The target is the bacterial response regulator rcp1.

Target sequence: MQRDRTVGRPMEILLVEDSLTAARLTMATLRGGHLQHRITWVPNGEEAIEFVFQRGKFSRAPRPDLILLDLGLPKRDGREVLQEIKADPDLLQIPIVVLTASTSEEDRIVSERLKVESYLTKPIDMNRFLEVIKELSRFWRADMILPGPAASSQQSG

Starting nanobody, numbered sequentially along the chain: QVQLVESGGGSVQAGGSLRLSCAASGTTLSDYQVGWFRQAPGKEREGVAALIARYGATYYADSVKGRFTVSLDNAKNTVYLQMNSLKPEDTALYYCAAVEFSIYGSLEPELYDYWGQGTQVTVSA

Structure prediction before any mutation:
């Protein structure tokens, strides 16, 4: 049974991306789509860790439901961010989707066998993003507003 | 229609203080990120401070850290910029701006959708 979009809370998305242009494009794409969400963009790994662990200026920030992570980050490597999050038992419940610059970069990163839930090539296609949301259904809490079955009816490979 | 109106500008001697106000209508600022920007004659508009109202997170340009404080009064739907220890180089037309998502780590004017008309701050030596 599809939930009414006025019942529940929007998905909290953390975007970790050092490129202003890429971040703007990602946020604009998601704003135009059929997913109720709140998005926070941080430009580096240090800010991402502070956000996820709710430290300092982020002490009142929400726990993310989904992390979109670019691995090539300044200050703290995205792989280091991934390791810290996956080492915390309470944060293991947060799916991490790695953002890649091309399909060839994605193939290379997939071969590293990182402990992440999925991959997306930039620029993000909203249809593929919704397919990833469907594939990650085991992570979504009952109180979240999710896209309806029609939006997720497309077959994924 | 979101509208932003700045006030509180004026003239002050170096070392003095001013508090700028940005009153909003047509929306509730608690759902927005609000930024303060300034433009001196002959210079490009630059970011001064930002507040992510939903989290209470703040970010400041290096040139104003420790001297300026941004805050929100939800009851008045108004964001303030408290400016202390003012210097002549702080002289500028000050704008508030708003956008309906969270953009931490950047004071880029092009990320903001709504803008006020500005209030003049003049700091004399």
């Amino acid at each position: 049974m599809q939930r009414d979009r006025t019942v529940g809370r929007p998905m909290e998305i953390l975007l970790v991306e050092d490129s202003l242009t890429a971040a703007r494009l990602t946020m604009a794409t998601l704003r135009g789509g059929h997913l109720q969400h709140r998005i926070t963009w941080v430009p580096n790994g240090e800010e991402a860790i502070e956000f996820v662990f709710q430290r300092g200026k982020f002490s009142r920030a929400p726990r993310p439901d989904l992390i979109l992570l670019d691995l090539g980050l300044p200050k703290r490597d995205g792989r280091e961010v991934l390791q810290e999050i996956k080492a915390d038992p309470d944060l293991l419940q947060i799916p991490i989707v790695v953002l890649t610059a091309s399909t060839s970069e994605e193939d290379r990163i997939v071969s590293e066998r990182l402990k992440v839930e999925s991959y997306l090539t930039k620029p993000i296609d909203m249809n593929r993003f919704l397919e990833v949301i469907k594939e990650l259904s085991r992570f979504w809490r009952a109180d979240m507003i999710l896209p309806g079955p029609a939006a997720s009816s497309q077959q994924s490979g | 229609q979101v509208q932003l109106v700045e006030s509180g500008g004026g003239s002050v001697q170096a070392g003095g203080s001013l508090r700028l106000s940005c009153a909003a209508s047509g929306t509730t600022l608690s759902d927005y990120q609000v930024g303060w920007f300034r433009q001196a004659p002959g210079k490009e508009r630059e970011g001064v401070a930002a507040l992510i109202a939903r989290y209470g997170a703040t970010y400041y340009a290096d040139s104003v850290k420790g001297r300026f404080t941004v805050s929100l009064d939800n009851a008045k739907n108004t964001v303030y910029l408290q400016m202390n220890s003012l210097k002549p180089e702080d002289t500028a037309l000050y704008y508030c701006a708003a956008v309906e998502f969270s953009i931490y780590g950047s004071l880029e004017p092009e990320l903001y959708d709504y803008w006020g008309q500005g209030t003049q701050v003049t700091v004399s030596a």

All structures and effects here are computed, and none has been confirmed by experiment.

Round 1. In the binder's CDR3, F101 rests on target M27, R31 and I39, while Y104 hydrogen-bonds to target W41 and K57 and packs against E47, K57 and F58. What do F101L and Y104L do together?

Prediction: The pair is deleterious, and the starting design remains the baseline. No reliable pose emerges. Leucine may cover these surfaces less well than an aromatic ring, but neither change is tested alone.

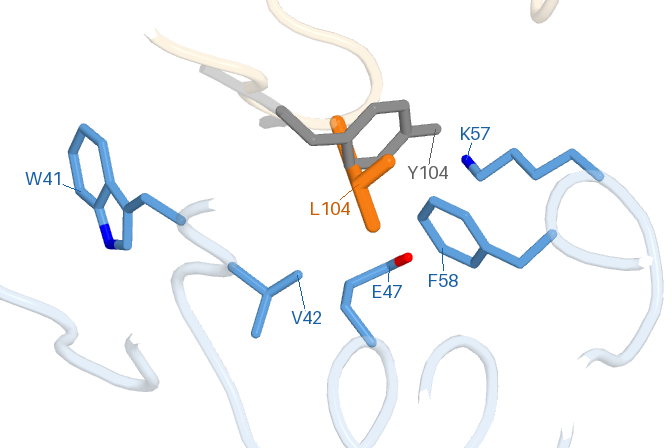
Y104L near target W41, E47, K57 and F58, with the old side chain gray, the new one orange and target residues blue. Each close-up shows one of several predicted models, with close polar atoms joined by dashes; the text counts only contacts that most of the models share.

Round 2. Binder R54, in CDR2, forms a salt bridge with target E12 but also lies against the like-charged R38. How does R54V fare?

Prediction: It binds worse and is dropped. The model cannot place this variant with confidence, so the cause is unclear.

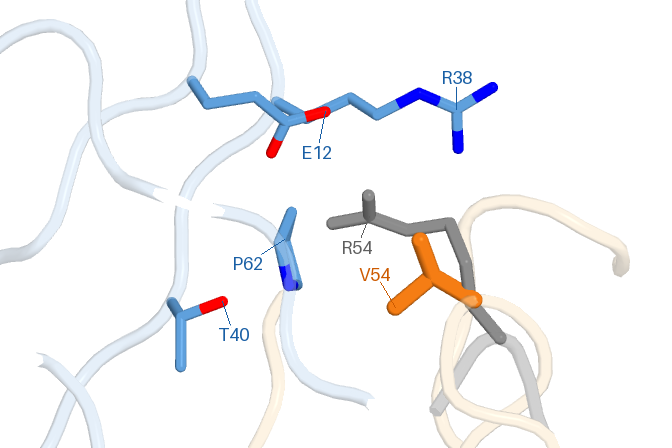
R54V near target E12 and R38.

Round 3. Binder A57, in CDR2, grazes target K57, and binder Y104 still lies along target E47, K57 and F58. What follows from A57D with Y104R?

Prediction: The combination is highly damaging and is discarded. There is no dependable pose to inspect. Arginine might be unwelcome beside target K57, though the aspartate could also be responsible.

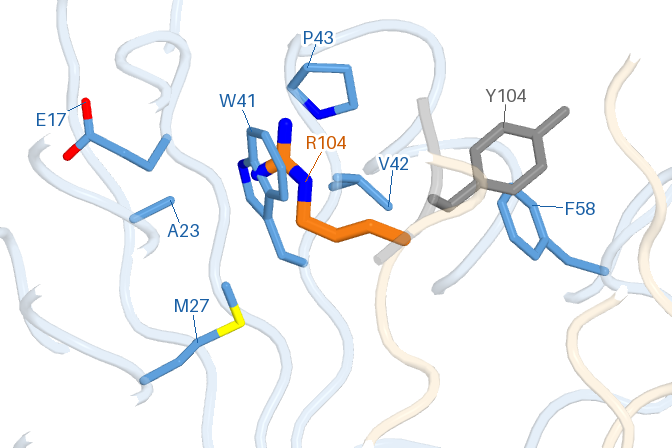
Y104R, laid onto the earlier design's pose, with target M27, W41 and F58.

Round 4. Binder Y32, in CDR1, has no lasting contact with the target, and binder R54 sits by target E12 and R38. What is the effect of Y32D with R54A?

Prediction: The pair is beneficial and becomes the baseline. D32 makes no steady contact, and A54 only brushes target R38. Binder Y55 leaves target F51 and A61 to hydrogen-bond with E12 and pack on R38. Binder G56 gains a backbone hydrogen bond to target R60, while binder Y104 loses its bond to target W41. Alanine may relieve repulsion and leave room that valine does not, but a contribution from Y32D cannot be excluded.

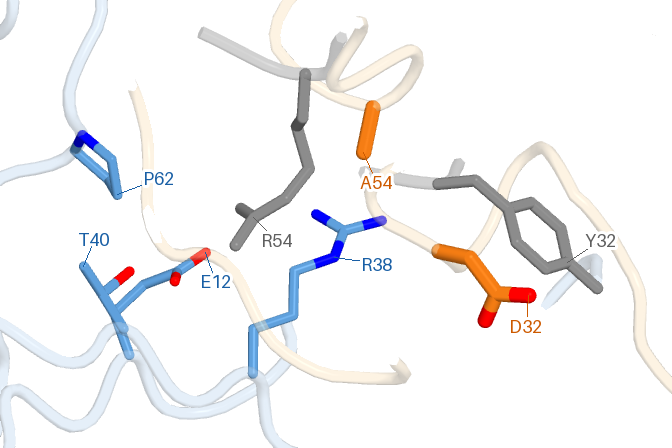
R54A and Y32D, with target E12, R38, T40 and P62.

Round 5. Binder A54 makes only light contact with target R38. What does A54D do?

Prediction: Binding is worse, so alanine stays. D54 forms a salt bridge with target R38 but comes close to the negative E12. With opposite charges side by side on the target, either charge here probably brings repulsion along with attraction.

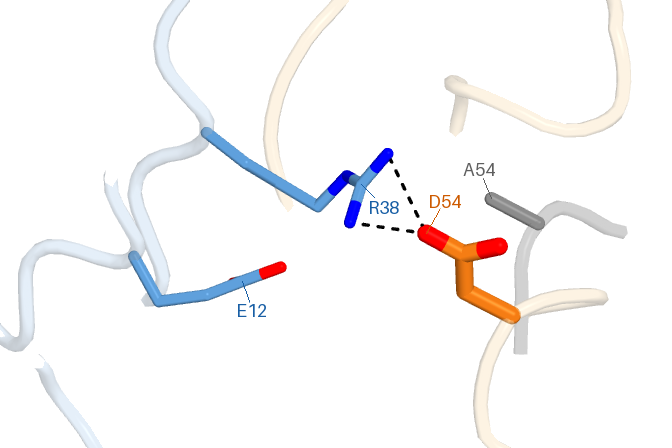
A54D beside target E12 and R38.

Round 6. Binder F101 now lies on target M27, I39 and W41. How does F101S compare?

Prediction: The change is deleterious and is not kept. Serine just grazes target R31 and I39. The pose shifts, making some new contacts but breaking others, including binder E100's salt bridge with target R31. A small polar side chain probably cannot replace the ring on this hydrophobic patch.

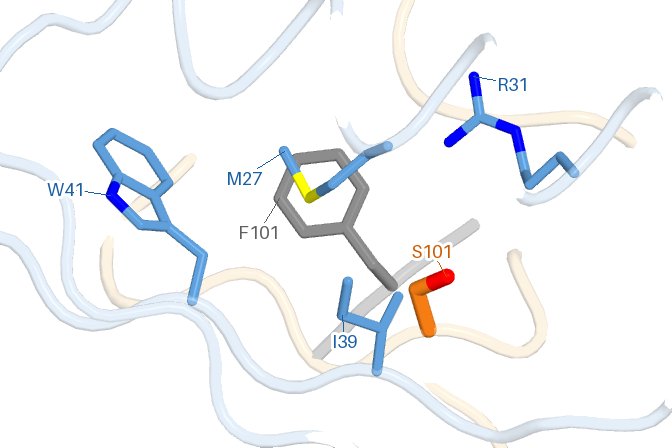
F101S with target M27, R31, I39 and W41.

Round 7. Binder E100, in CDR3, packs against target R31 and forms a salt bridge with it. What happens with E100N?

Prediction: E100N is advantageous and joins the baseline. Asparagine keeps the packing and gives up the salt bridge. The contacts do not explain the gain, although exposed charge pairs often contribute little because water competes for both partners.

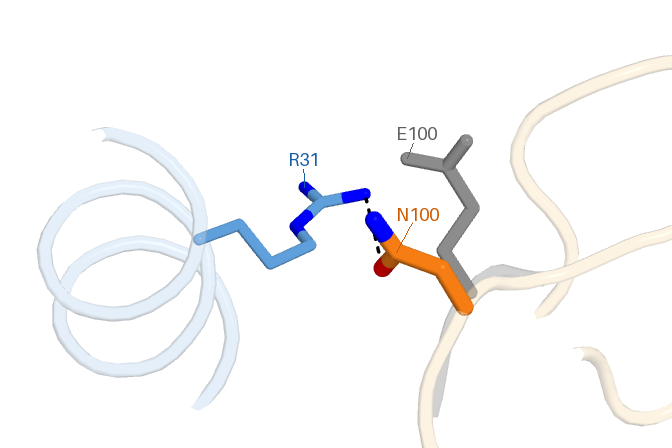
E100N beside target R31.

Round 8. Binder D113, in CDR3, forms a salt bridge with target R24 in this baseline. What is the effect of D113T?

Prediction: The variant binds far worse, and D113 is retained. Threonine makes no lasting contact, and binder L111 loses its backbone hydrogen bond to target R24. The aspartate's charge seems to hold that arginine where both residues can engage it.

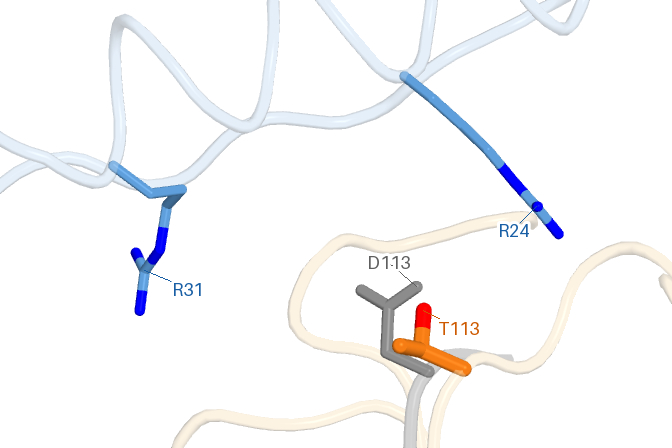
D113T near target R24 and R31.

Round 9. Binder Y55 hydrogen-bonds to target E12, R38 and, through backbone, R60, and packs on R38 and P62. Binder G105, in CDR3, skims target K57. How do Y55F and G105D fare together?

Prediction: They are damaging, and the baseline stands. F55 keeps the packing but none of the hydrogen bonds. D105 forms a salt bridge with target K57 while approaching the like-charged E47, and binder L111 loses its bond to target R24. Either the missing hydroxyl or the new side chain at 105 could account for the loss.

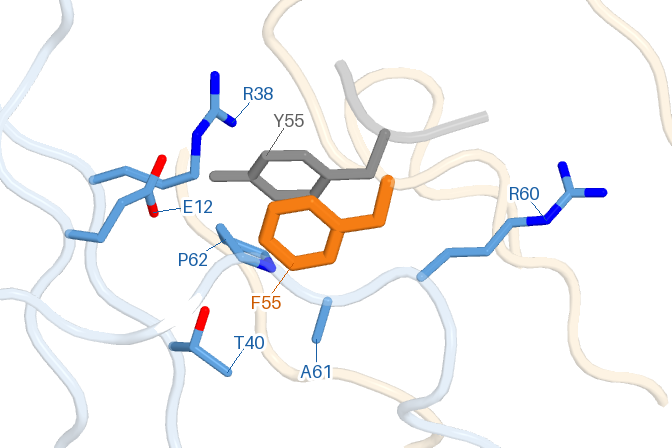
Y55F with target E12, R38, R60 and P62.

Round 10. Binder I52, in CDR2, has only a glancing contact with target R38. What does I52V do?

Prediction: It is deleterious, so isoleucine remains. Valine has no steady target contact, and binder Y55 stops packing on target R38. I52 may matter mainly by supporting the loop that presents Y55.

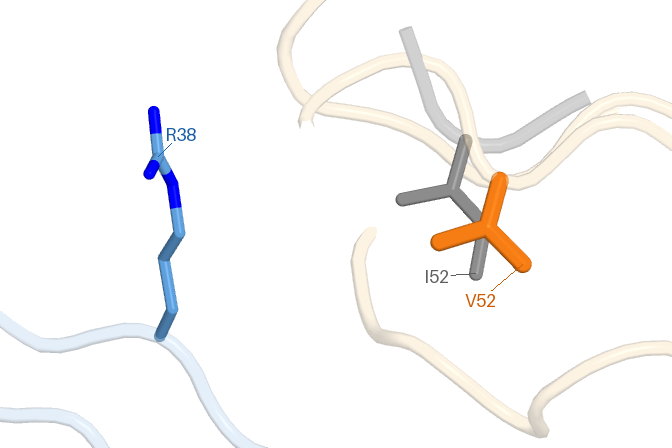
I52V near target R38.

Round 11. Binder D31, in CDR1, lightly touches target R38. How does D31T compare?

Prediction: Binding is worse, and the change is set aside. Threonine touches R38 just as lightly, but binder Y55 loses its bond to target R60 and binder Y59 lets go of target K57. A negative charge near R38 may help seat the binder, though the link to those losses is uncertain.

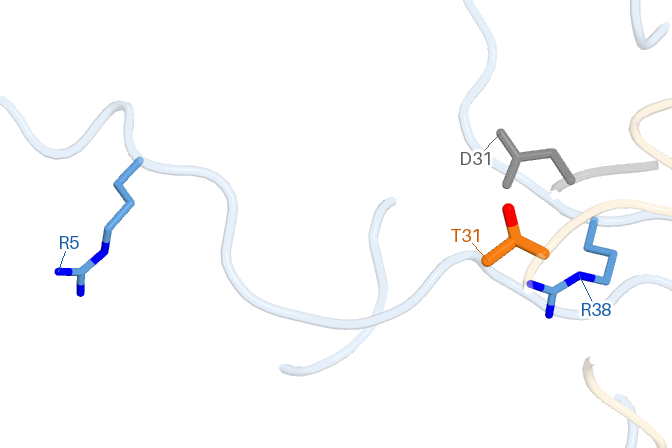
D31T with target R5 and R38.

Round 12. Binder S102, in CDR3, pairs its backbone with those of target I39 and W41 and packs on T40. What follows from S102D?

Prediction: The change is beneficial and enters the baseline. Aspartate preserves those contacts and adds a salt bridge with target R38. Reaching that arginine without disturbing the backbone pairing is the likely advantage.

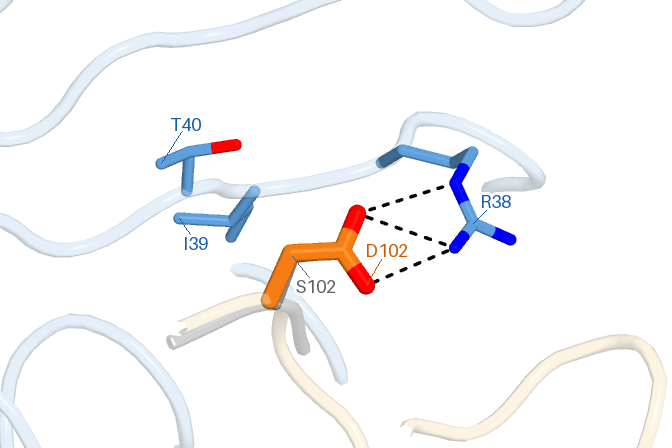
S102D with target R38, I39 and T40.

Round 13. Binder G105 has no side chain and only skims target K57. What happens with G105L?

Prediction: It is strongly deleterious, and glycine stays. Leucine packs on target K57, but hydrogen bonds from binder Y59 to that residue and from binder D31 to target R38 disappear. Together with round 9, this suggests that the loop needs glycine's small size or backbone flexibility.

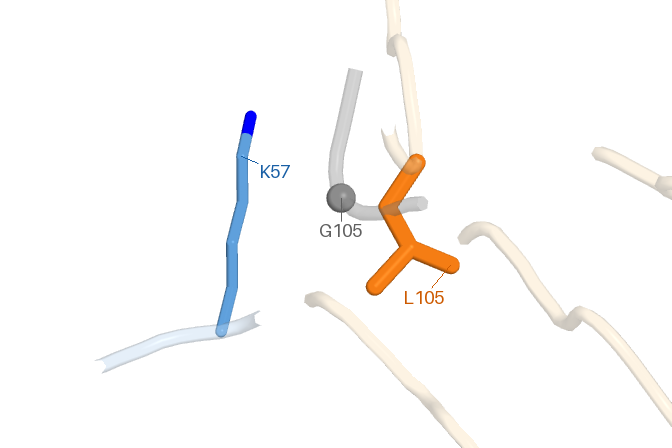
G105L beside target K57.

Round 14. Binder I52 grazes target R38, and binder I103, in CDR3, grazes target W41. What do I52F and I103L do together?

Prediction: The variant binds much worse and is dropped. No trustworthy pose is obtained. A ring at 52 could crowd CDR2, or leucine could reshape CDR3, but the two effects cannot be separated.

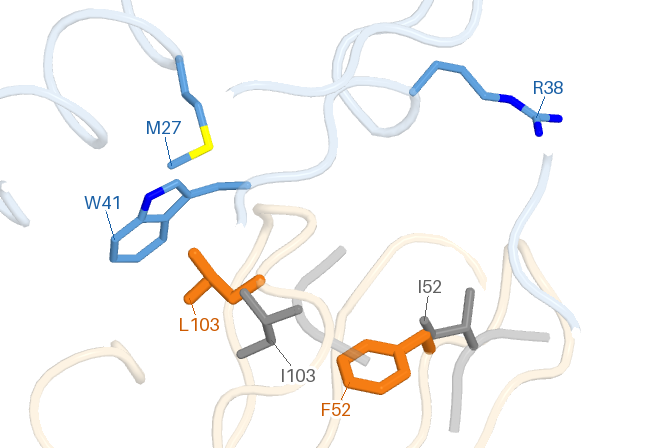
I103L and I52F, with target M27, R38 and W41.

Round 15. Binder Y55 hydrogen-bonds to target E12 and R38 and rests on R38 and P62, while binder D113 pairs with target R24. How does Y55L with D113F fare?

Prediction: The pair is severely damaging, leaving the baseline as it is. The model finds no convincing placement. Neither side chain can supply the original polar interactions, which fits rounds 8 and 9, though each change's share is unknown.

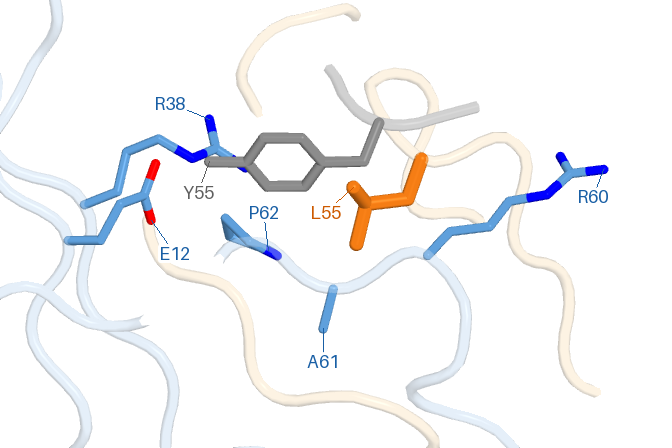
Y55L with target E12, R38 and P62.

Round 16. Binder D102 has a salt bridge with target R38, packing on T40 and backbone bonds to I39 and W41. What is the effect of D102F?

Prediction: D102F is advantageous and is carried forward. The backbone bonds persist, and the ring lies on target R38 and T40. Binder Y55, F101 and I103 gain packing on target E12, R24 and W41 respectively, while binder D31 loses a backbone bond to target R38 and binder L111 leaves target W41. Both aspartate and phenylalanine reach R38, but covering it with a ring, perhaps through a cation–π interaction, appears to be worth more than pairing with its charge.

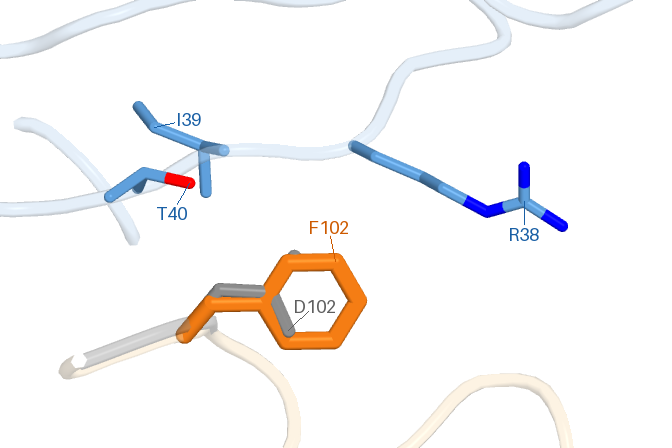
D102F with target R38, I39 and T40.

The best design carries Y32D, R54A, E100N and S102F. It has a confidently modelled interface and is predicted to bind far better than the starting nanobody.

Final sequence: QVQLVESGGGSVQAGGSLRLSCAASGTTLSDDQVGWFRQAPGKEREGVAALIAAYGATYYADSVKGRFTVSLDNAKNTVYLQMNSLKPEDTALYYCAAVNFFIYGSLEPELYDYWGQGTQVTVSA

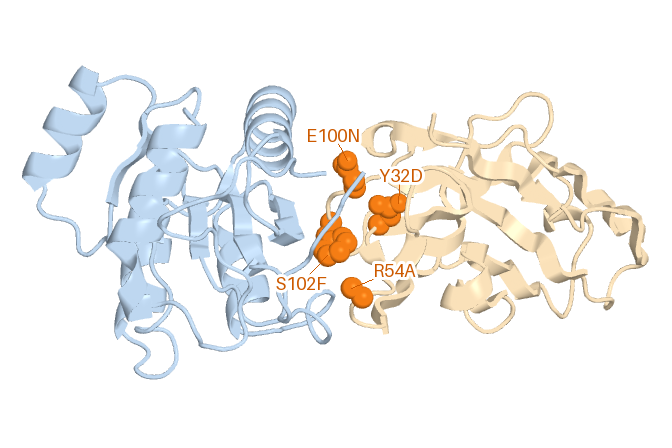
The final complex, with the target pale blue, the binder pale orange and side chains that differ from the start as orange spheres.

The predictions favor a binder whose CDR3 backbone pairs with the target strand at I39 and W41, with an aromatic residue at binder position 102 covering target R38 and T40. They favor phenylalanine at 101 against target M27 and R24, and aspartate at 113 and 31 for salt bridges with target R24 and R38. Binder Y55 offers a ring and a hydroxyl to target E12, R38 and P62, and binder Y104 covers target F51, F58 and A61, although both tyrosines are only ever replaced alongside another change.

Around these contacts, the predictions prefer alanine at binder position 54, neutral asparagine at 100, isoleucine at 52 and glycine at 105. They argue against a charge at 54 between target E12 and R38, bulk at 105, a small polar residue at 101, and removing the charge at 31 or 113.